Researcher: How does a small helical binder grip a sheet surface where greasy side chains lie among hydroxyls and charges? The target is the conjugal transfer protein TrbH from Hoeflea.

Target: MTQSAVTAELSTEAASSIAADMVEQLAEHIGPGSTTIALRGNDIVFGPALETSLREKGYAVVTDQATTQAAVEPLAYSIDPFADGVLARISTLKVELTRMYTLGTTGTTGAVPASPLSVMQRRSADRS

Starting binder: SNEEMLRLFDELLEAIKRKDDKRALEILDRMDRVAKENGGSPDMRTLIAILRLFFSRKVAEANQ

Predicted structure:
Amino acid sequence: MTQSAVTAELSTEAASSIAADMVEQLAEHIGPGSTTIALRGNDIVFGPALETSLREKGYAVVTDQATTQAAVEPLAYSIDPFADGVLARISTLKVELTRMYTLGTTGTTGAVPASPLSVMQRRSADRS
Amino acid sequence: SNEEMLRLFDELLEAIKRKDDKRALEILDRMDRVAKENGGSPDMRTLIAILRLFFSRKVAEANQ
């Protein structure tokens, strides 16, 4: 499981746009009705945006690693600078989602997808 | 079933964090081969192609 890291500067609008897009796609692979997301990482901009989007989609979200629950799915994120945008990845035990986004140059727009979404299914043999 | 590709994505992100553009390009070239050999989706291959173009230009500029 990759640790979460955000190395790009994100406006609140860009963070929300990326989070919403990624969560929409995540929901097609991990149903929210029975899954609690253990959100890893402490980025003060993207972390809250992702948590908000997850909760809006119907996921239960925990950020305290001391909690051990059945059906907890760890989720890590990575946002790295790329050209005039970012390369974003969401990593879980079941699936990895990767997409590039172009960031607005003013602050009147959020982030816009700049590539198709890459979806990689993971094997479910990693248990801890 | 794409274990090698998953590992390569992990390695790519580490290279990007370190700003090691030449390493990133090497990883992307290998990802391109793996995607072609394993029948990677058009979406994945497009993402890889865009990244390769970007890092090829960065490496070429750094060699001036």

Modeller: It must cover the nonpolar patches while accommodating their polar neighbours, here using helices 1 and 3. All the structures and effects we discuss are computed, not measured.

Researcher: Take binder leucine 13 to phenylalanine, in helix 1. The leucine touches target Leu87 and Arg89.

Modeller: This is predicted to boost binding, and becomes the parent. The ring also reaches target Ser78 and Thr98, probably covering the sheet more fully.

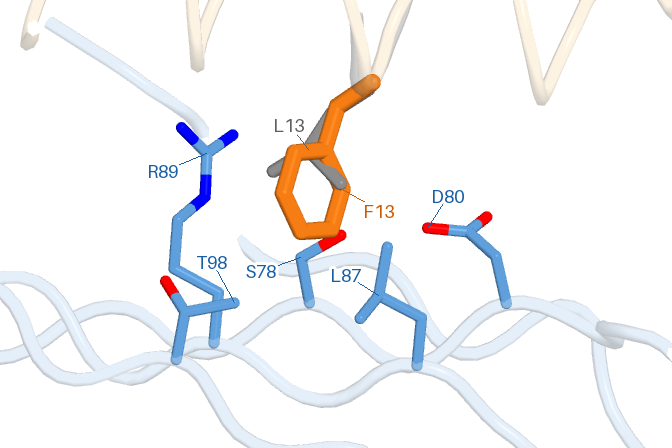
Leucine 13 to phenylalanine near target Leu87 and Arg89, with the old side chain gray, the new orange and target residues blue. In every panel, a dashed line is a polar contact in that particular model; a bond that most other predictions lack is treated as absent in the text.

Researcher: What about returning phenylalanine 13 to leucine, with leucine 47 to histidine? In helix 3, Leu47 lies against target Thr98 and Met100.

Modeller: It ranks far worse, with no reliable binding pose. Besides losing the ring, it plausibly puts a polar group where burial is costly.

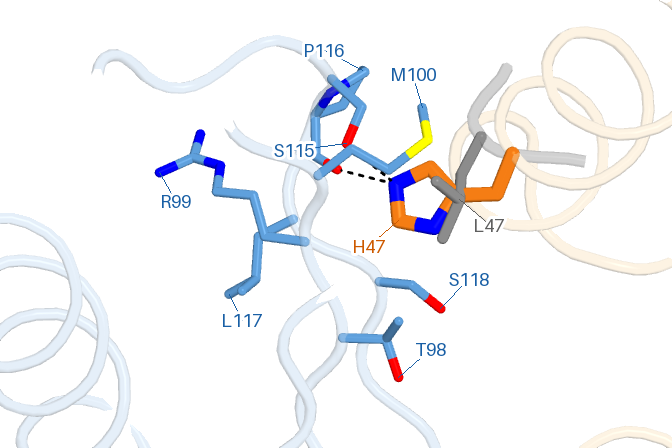
Leucine 47 to histidine near target Thr98 and Met100.

Researcher: And phenylalanine 13 to leucine with leucine 47 to phenylalanine and aspartate 29 to glutamate? Asp29, in helix 2, has no lasting target contact.

Modeller: Predicted binding is reduced. Phe47 adds target Leu87 and Ser118, but Leu13 keeps only Arg89, and Glu29 stays uninvolved. Losing Phe13 may outweigh any gain.

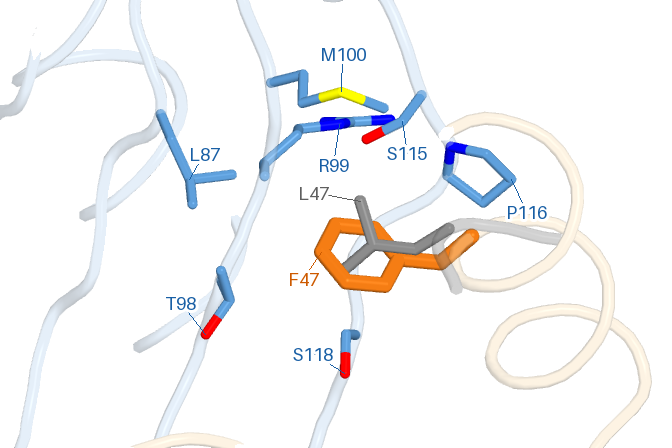
Leucine 47 to phenylalanine near target Leu87, Thr98 and Met100.

Researcher: Suppose phenylalanine 13 to leucine accompanies leucine 6 to phenylalanine. Leu6 meets target Glu96, Met120 and Arg122.

Modeller: Predicted binding is essentially unchanged, so the parent stays. Phe6 adds target Gln121, perhaps offsetting the smaller footprint of Leu13.

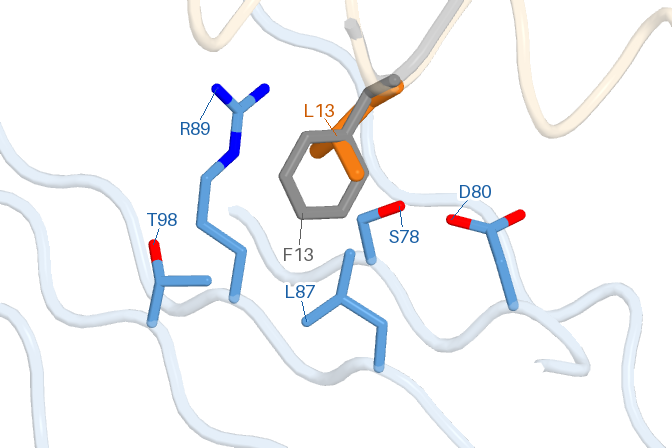
Phenylalanine 13 to leucine near target Leu87 and Arg89.

Researcher: What if phenylalanine 13 to leucine comes with phenylalanine 9 to glutamate? Phe9 covers target Thr98 and Met120.

Modeller: The modelled interaction gets much weaker, and no dependable pose emerges. Both rings are gone, and an acid near target Glu96 would probably be repelled.

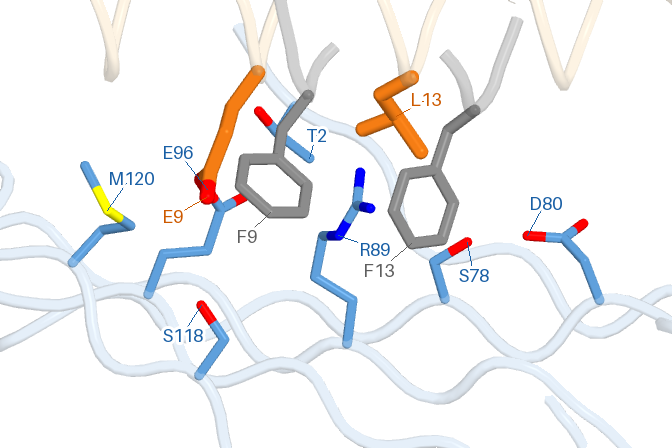
Phenylalanine 9 to glutamate and phenylalanine 13 to leucine near target Arg89, Glu96 and Met120.

Researcher: Consider phenylalanine 13 to glutamine alone, replacing the ring over target Ser78, Leu87, Arg89 and Thr98.

Modeller: It ranks about level, and Phe13 stays. Glutamine hydrogen bonds to Ser78 and Arg89, apparently compensating for the lost packing.

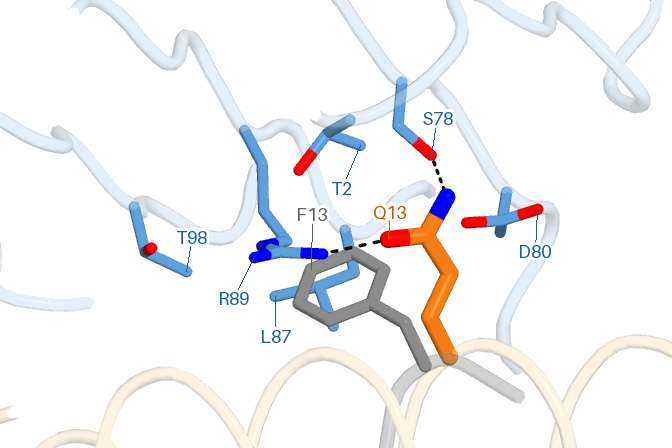
Phenylalanine 13 to glutamine near target Ser78 and Arg89.

Researcher: How about phenylalanine 13 to leucine with aspartate 43 to glutamate? Asp43 rests on target Pro116.

Modeller: That is predicted to diminish binding sharply. Glu43 adds target Leu117, while Leu13 touches only Arg89. The longer acid may suit this nonpolar loop poorly, though the contacts hardly explain such a drop.

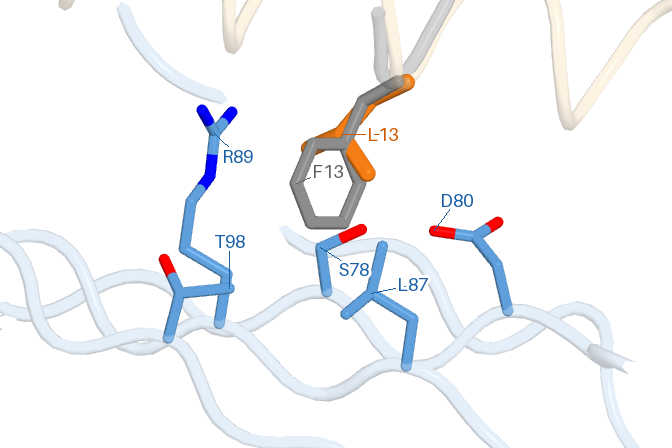
Phenylalanine 13 to leucine near target Leu87 and Arg89.

Researcher: Take methionine 5 to arginine with aspartate 10 to glutamate. Met5 touches target Met120; Asp10 forms a salt bridge with target Arg89, near the like-charged Glu96.

Modeller: The mutant ranks far worse. Both positions keep their partners, and binder Ile16 gains target Asp80, so the contacts offer no explanation and neither mutation can be singled out.

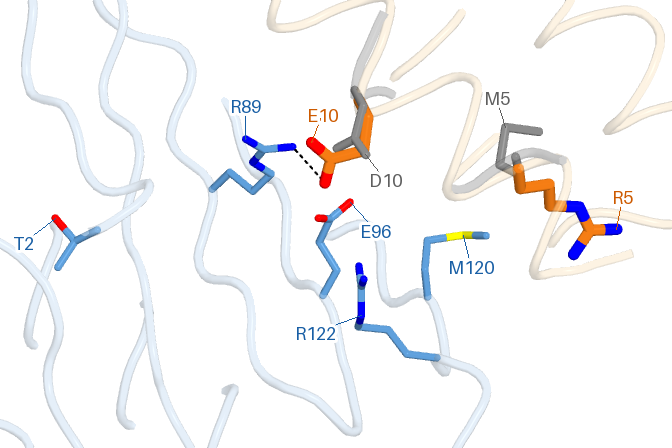
Methionine 5 to arginine and aspartate 10 to glutamate near target Met120, Arg89 and Glu96.

Researcher: What does methionine 44 to glutamine do? Met44, in helix 3, leans on target Met120.

Modeller: Predicted binding is improved, making this the parent. Gln44 instead packs against target Ser118 and hydrogen bonds to it, so an amide seems to suit this spot.

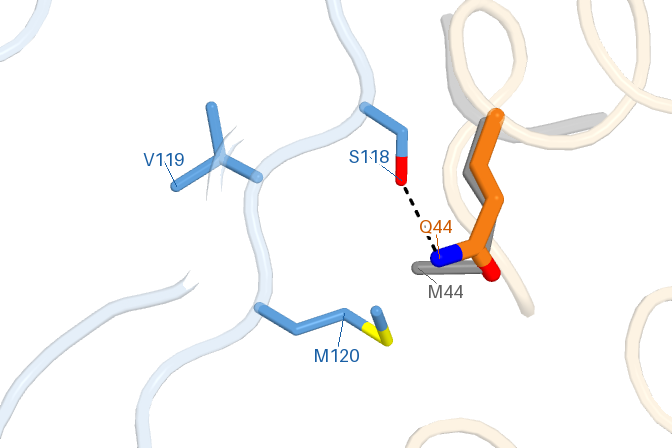
Methionine 44 to glutamine near target Ser118 and Met120.

Researcher: And methionine 5 to alanine, shortening another side chain on target Met120?

Modeller: The modelled interaction gets weaker. Ala5 still touches Met120 but presumably covers less of it, and binder Gln44 loses its hydrogen bond.

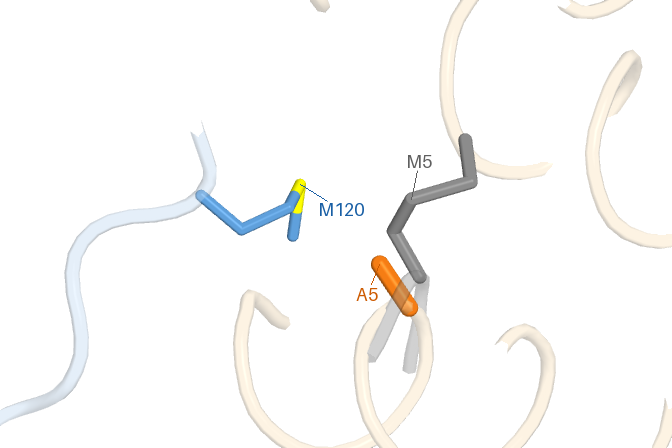
Methionine 5 to alanine beside target Met120.

Researcher: Consider asparagine 2 to histidine, phenylalanine 9 to lysine and glutamine 44 to threonine. On the target, Asn2 hydrogen bonds to the Gln121 backbone, Phe9 covers Thr98 and Met120, and Gln44 engages Ser118.

Modeller: Predicted binding is greatly reduced. Lys9 gains a salt bridge to target Glu96 and a hydrogen bond to Thr98, and Thr44 still bonds to Ser118. However, His2 only grazes the target, and Phe13 leaves Ser78. Burying lysine may cost more than its bonds repay, but the blame could be shared.

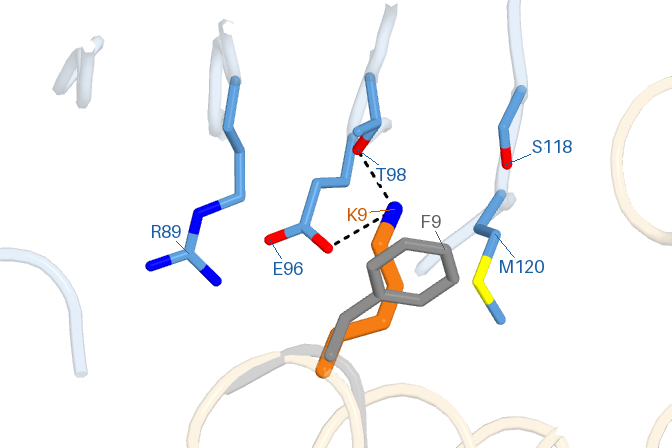
Phenylalanine 9 to lysine near target Glu96, Thr98 and Met120.

Researcher: What about leucine 47 to isoleucine, over target Thr98 and Met100?

Modeller: It ranks worse. Ile47 adds target Ser115, but binder Gln44, Ile50 and Leu51 lose packing against Ser118, Ser115 and Leu87 respectively. Branching near the backbone may disturb how helix 3 sits.

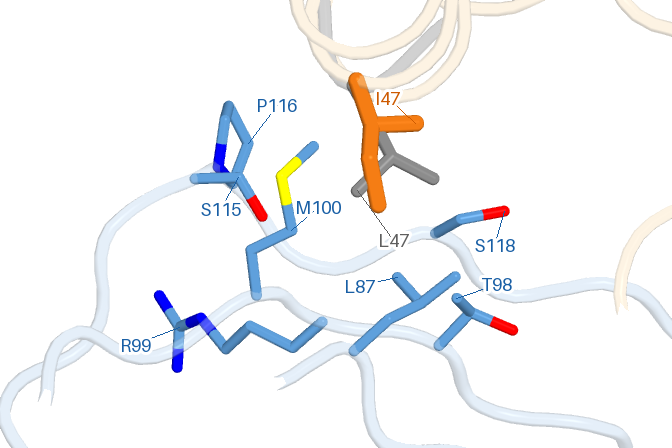
Leucine 47 to isoleucine near target Thr98, Met100 and Ser115.

Researcher: Suppose leucine 6 to phenylalanine comes with phenylalanine 54 to histidine. Leu6 meets target Glu96, Met120 and Arg122; Phe54 touches the target loop at Phe82 and Ala83.

Modeller: The pair is predicted to boost binding and is carried forward. Phe6 again adds Gln121, while His54 keeps the loop contacts. Given its earlier showing, Phe6 plausibly contributes, though this mutant cannot separate the two.

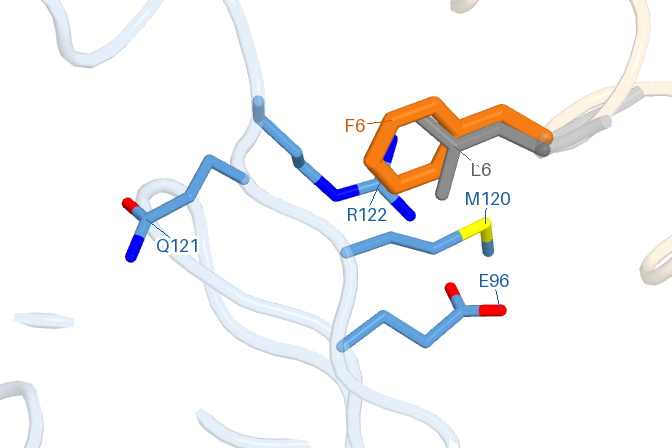
Leucine 6 to phenylalanine near target Glu96, Met120, Gln121 and Arg122.

Researcher: And phenylalanine 9 to methionine with leucine 47 to phenylalanine? Both old residues touch target Thr98, with Phe9 also on Met120 and Leu47 on Met100.

Modeller: The modelled interaction gets stronger, giving a new parent. Met9 keeps its partners, and Phe47 adds target Leu87, Arg99 and Ser118, although binder Ile16, Gln44 and Leu51 shed some packing. Flexible methionine may make room for the ring. Phe47 previously came with Leu13 and Phe9, so its surroundings may matter.

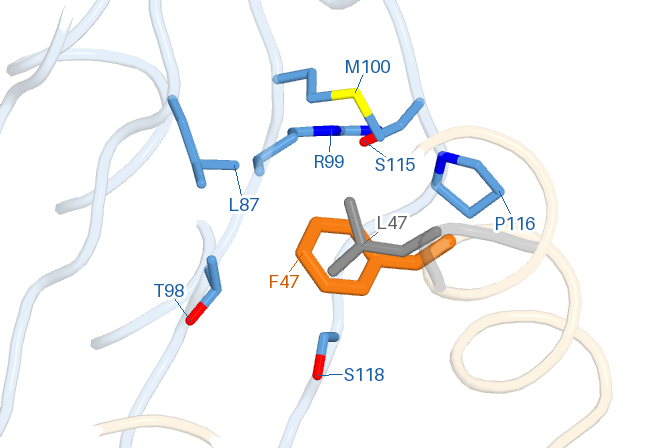
Leucine 47 to phenylalanine near target Leu87, Thr98, Arg99 and Ser118.

Researcher: Take isoleucine 16 to valine. Ile16 only brushes target Asp80, Pro81 and Leu87.

Modeller: Predicted binding is reduced. Val16 still skims Pro81 and Leu87 but not Asp80. Such faint contacts explain little; valine's lower helix propensity might contribute.

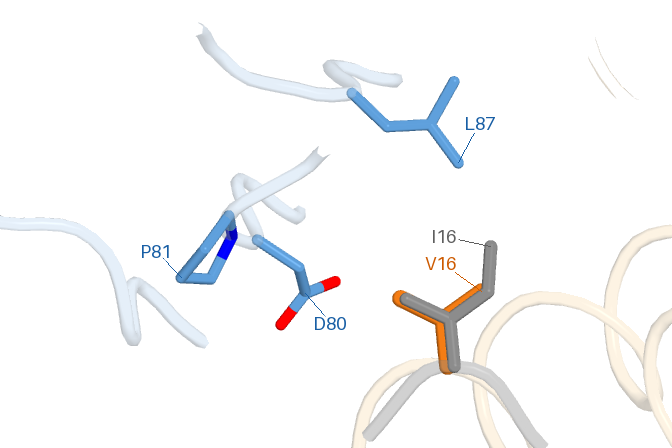
Isoleucine 16 to valine near target Asp80, Pro81 and Leu87.

Researcher: What about lysine 17 to arginine, asparagine 38 to glutamine and phenylalanine 55 to alanine? Lys17 lies against target Asp80 and Phe55 against Phe82; Asn38 has no steady partner.

Modeller: This ranks better and becomes the parent. Arg17 forms a salt bridge with Asp80 and a hydrogen bond with target Ser78, despite nearby Arg89. Ala55 scarcely reaches Phe82, and Gln38 stays uninvolved. Binder Ile16, Leu51 and His54 gain packing, while Phe47 and Ile50 lose some and Glu3 loses a salt bridge to target Arg122. Arginine's bonds are a plausible cause, but are not isolated.

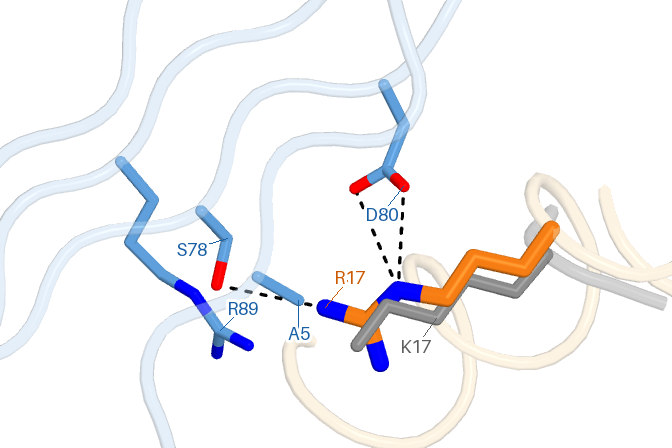
Lysine 17 to arginine near target Ser78, Asp80 and Arg89.

Researcher: And isoleucine 50 to valine with leucine 51 to glutamine? Ile50 touches target Ser115; Leu51 meets Phe82, Leu87 and Met100.

Modeller: Predicted binding is about the same, so the parent stays. Val50 keeps Ser115, Gln51 loses only Leu87, and binder Phe47 regains target Arg99. These shifts may cancel.

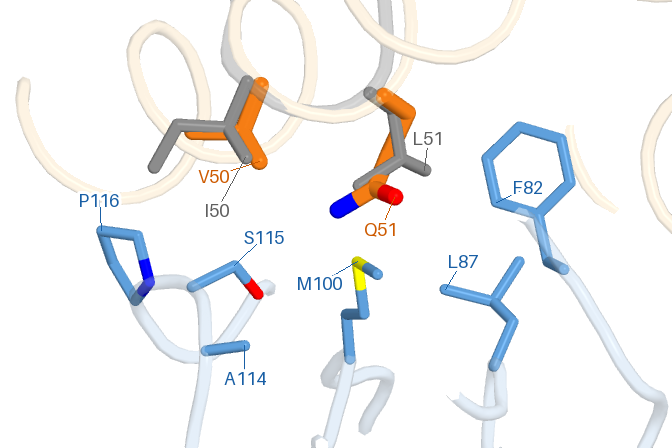
Isoleucine 50 to valine and leucine 51 to glutamine near target Ser115, Phe82 and Met100.

Researcher: Which design comes out best overall?

Modeller: That same parent, which ranks far better than the start and has a confidently predicted interface. It carries Phe6, Met9, Phe13, Arg17, Gln38, Gln44, Phe47, His54 and Ala55.

Final binder: SNEEMFRLMDELFEAIRRKDDKRALEILDRMDRVAKEQGGSPDQRTFIAILRLHASRKVAEANQ

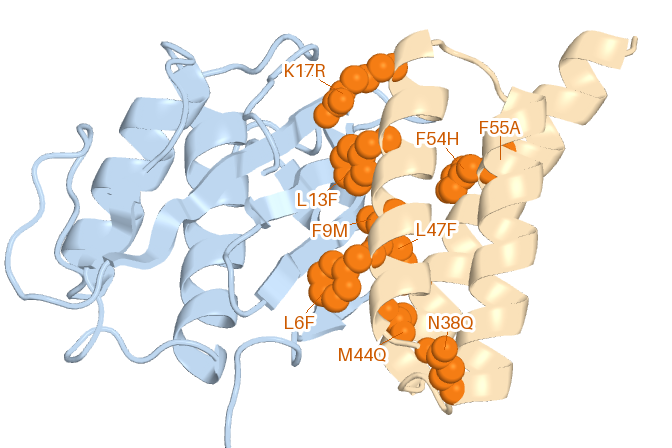
The final complex, with the target pale blue, the binder pale orange and side chains that differ from the start as orange spheres.

Researcher: What does this target want from a binder?

Modeller: The predictions favor a nonpolar centre. Binder Met5, Phe6 and Met9 surround target Met120, while Phe13 and Phe47 cover Leu87 and Thr98. Position 13 does better than leucine with a ring, and hydrogen-bonding glutamine matches that ring.

Around this centre, they favor matched polar groups: binder Gln44 at target Ser118, Arg17 at Asp80 and Ser78, and the original Asp10 at Arg89. Near target Phe82, binder Leu51 and His54 provide cover, and position 55 can be small.

They disfavor shrinking binder Met5 or Ile16, and isoleucine at 47. With less certainty, since other mutations came along, they also argue against either charge at 9, histidine at 47, arginine at 5 and lengthening the acids at 10 and 43.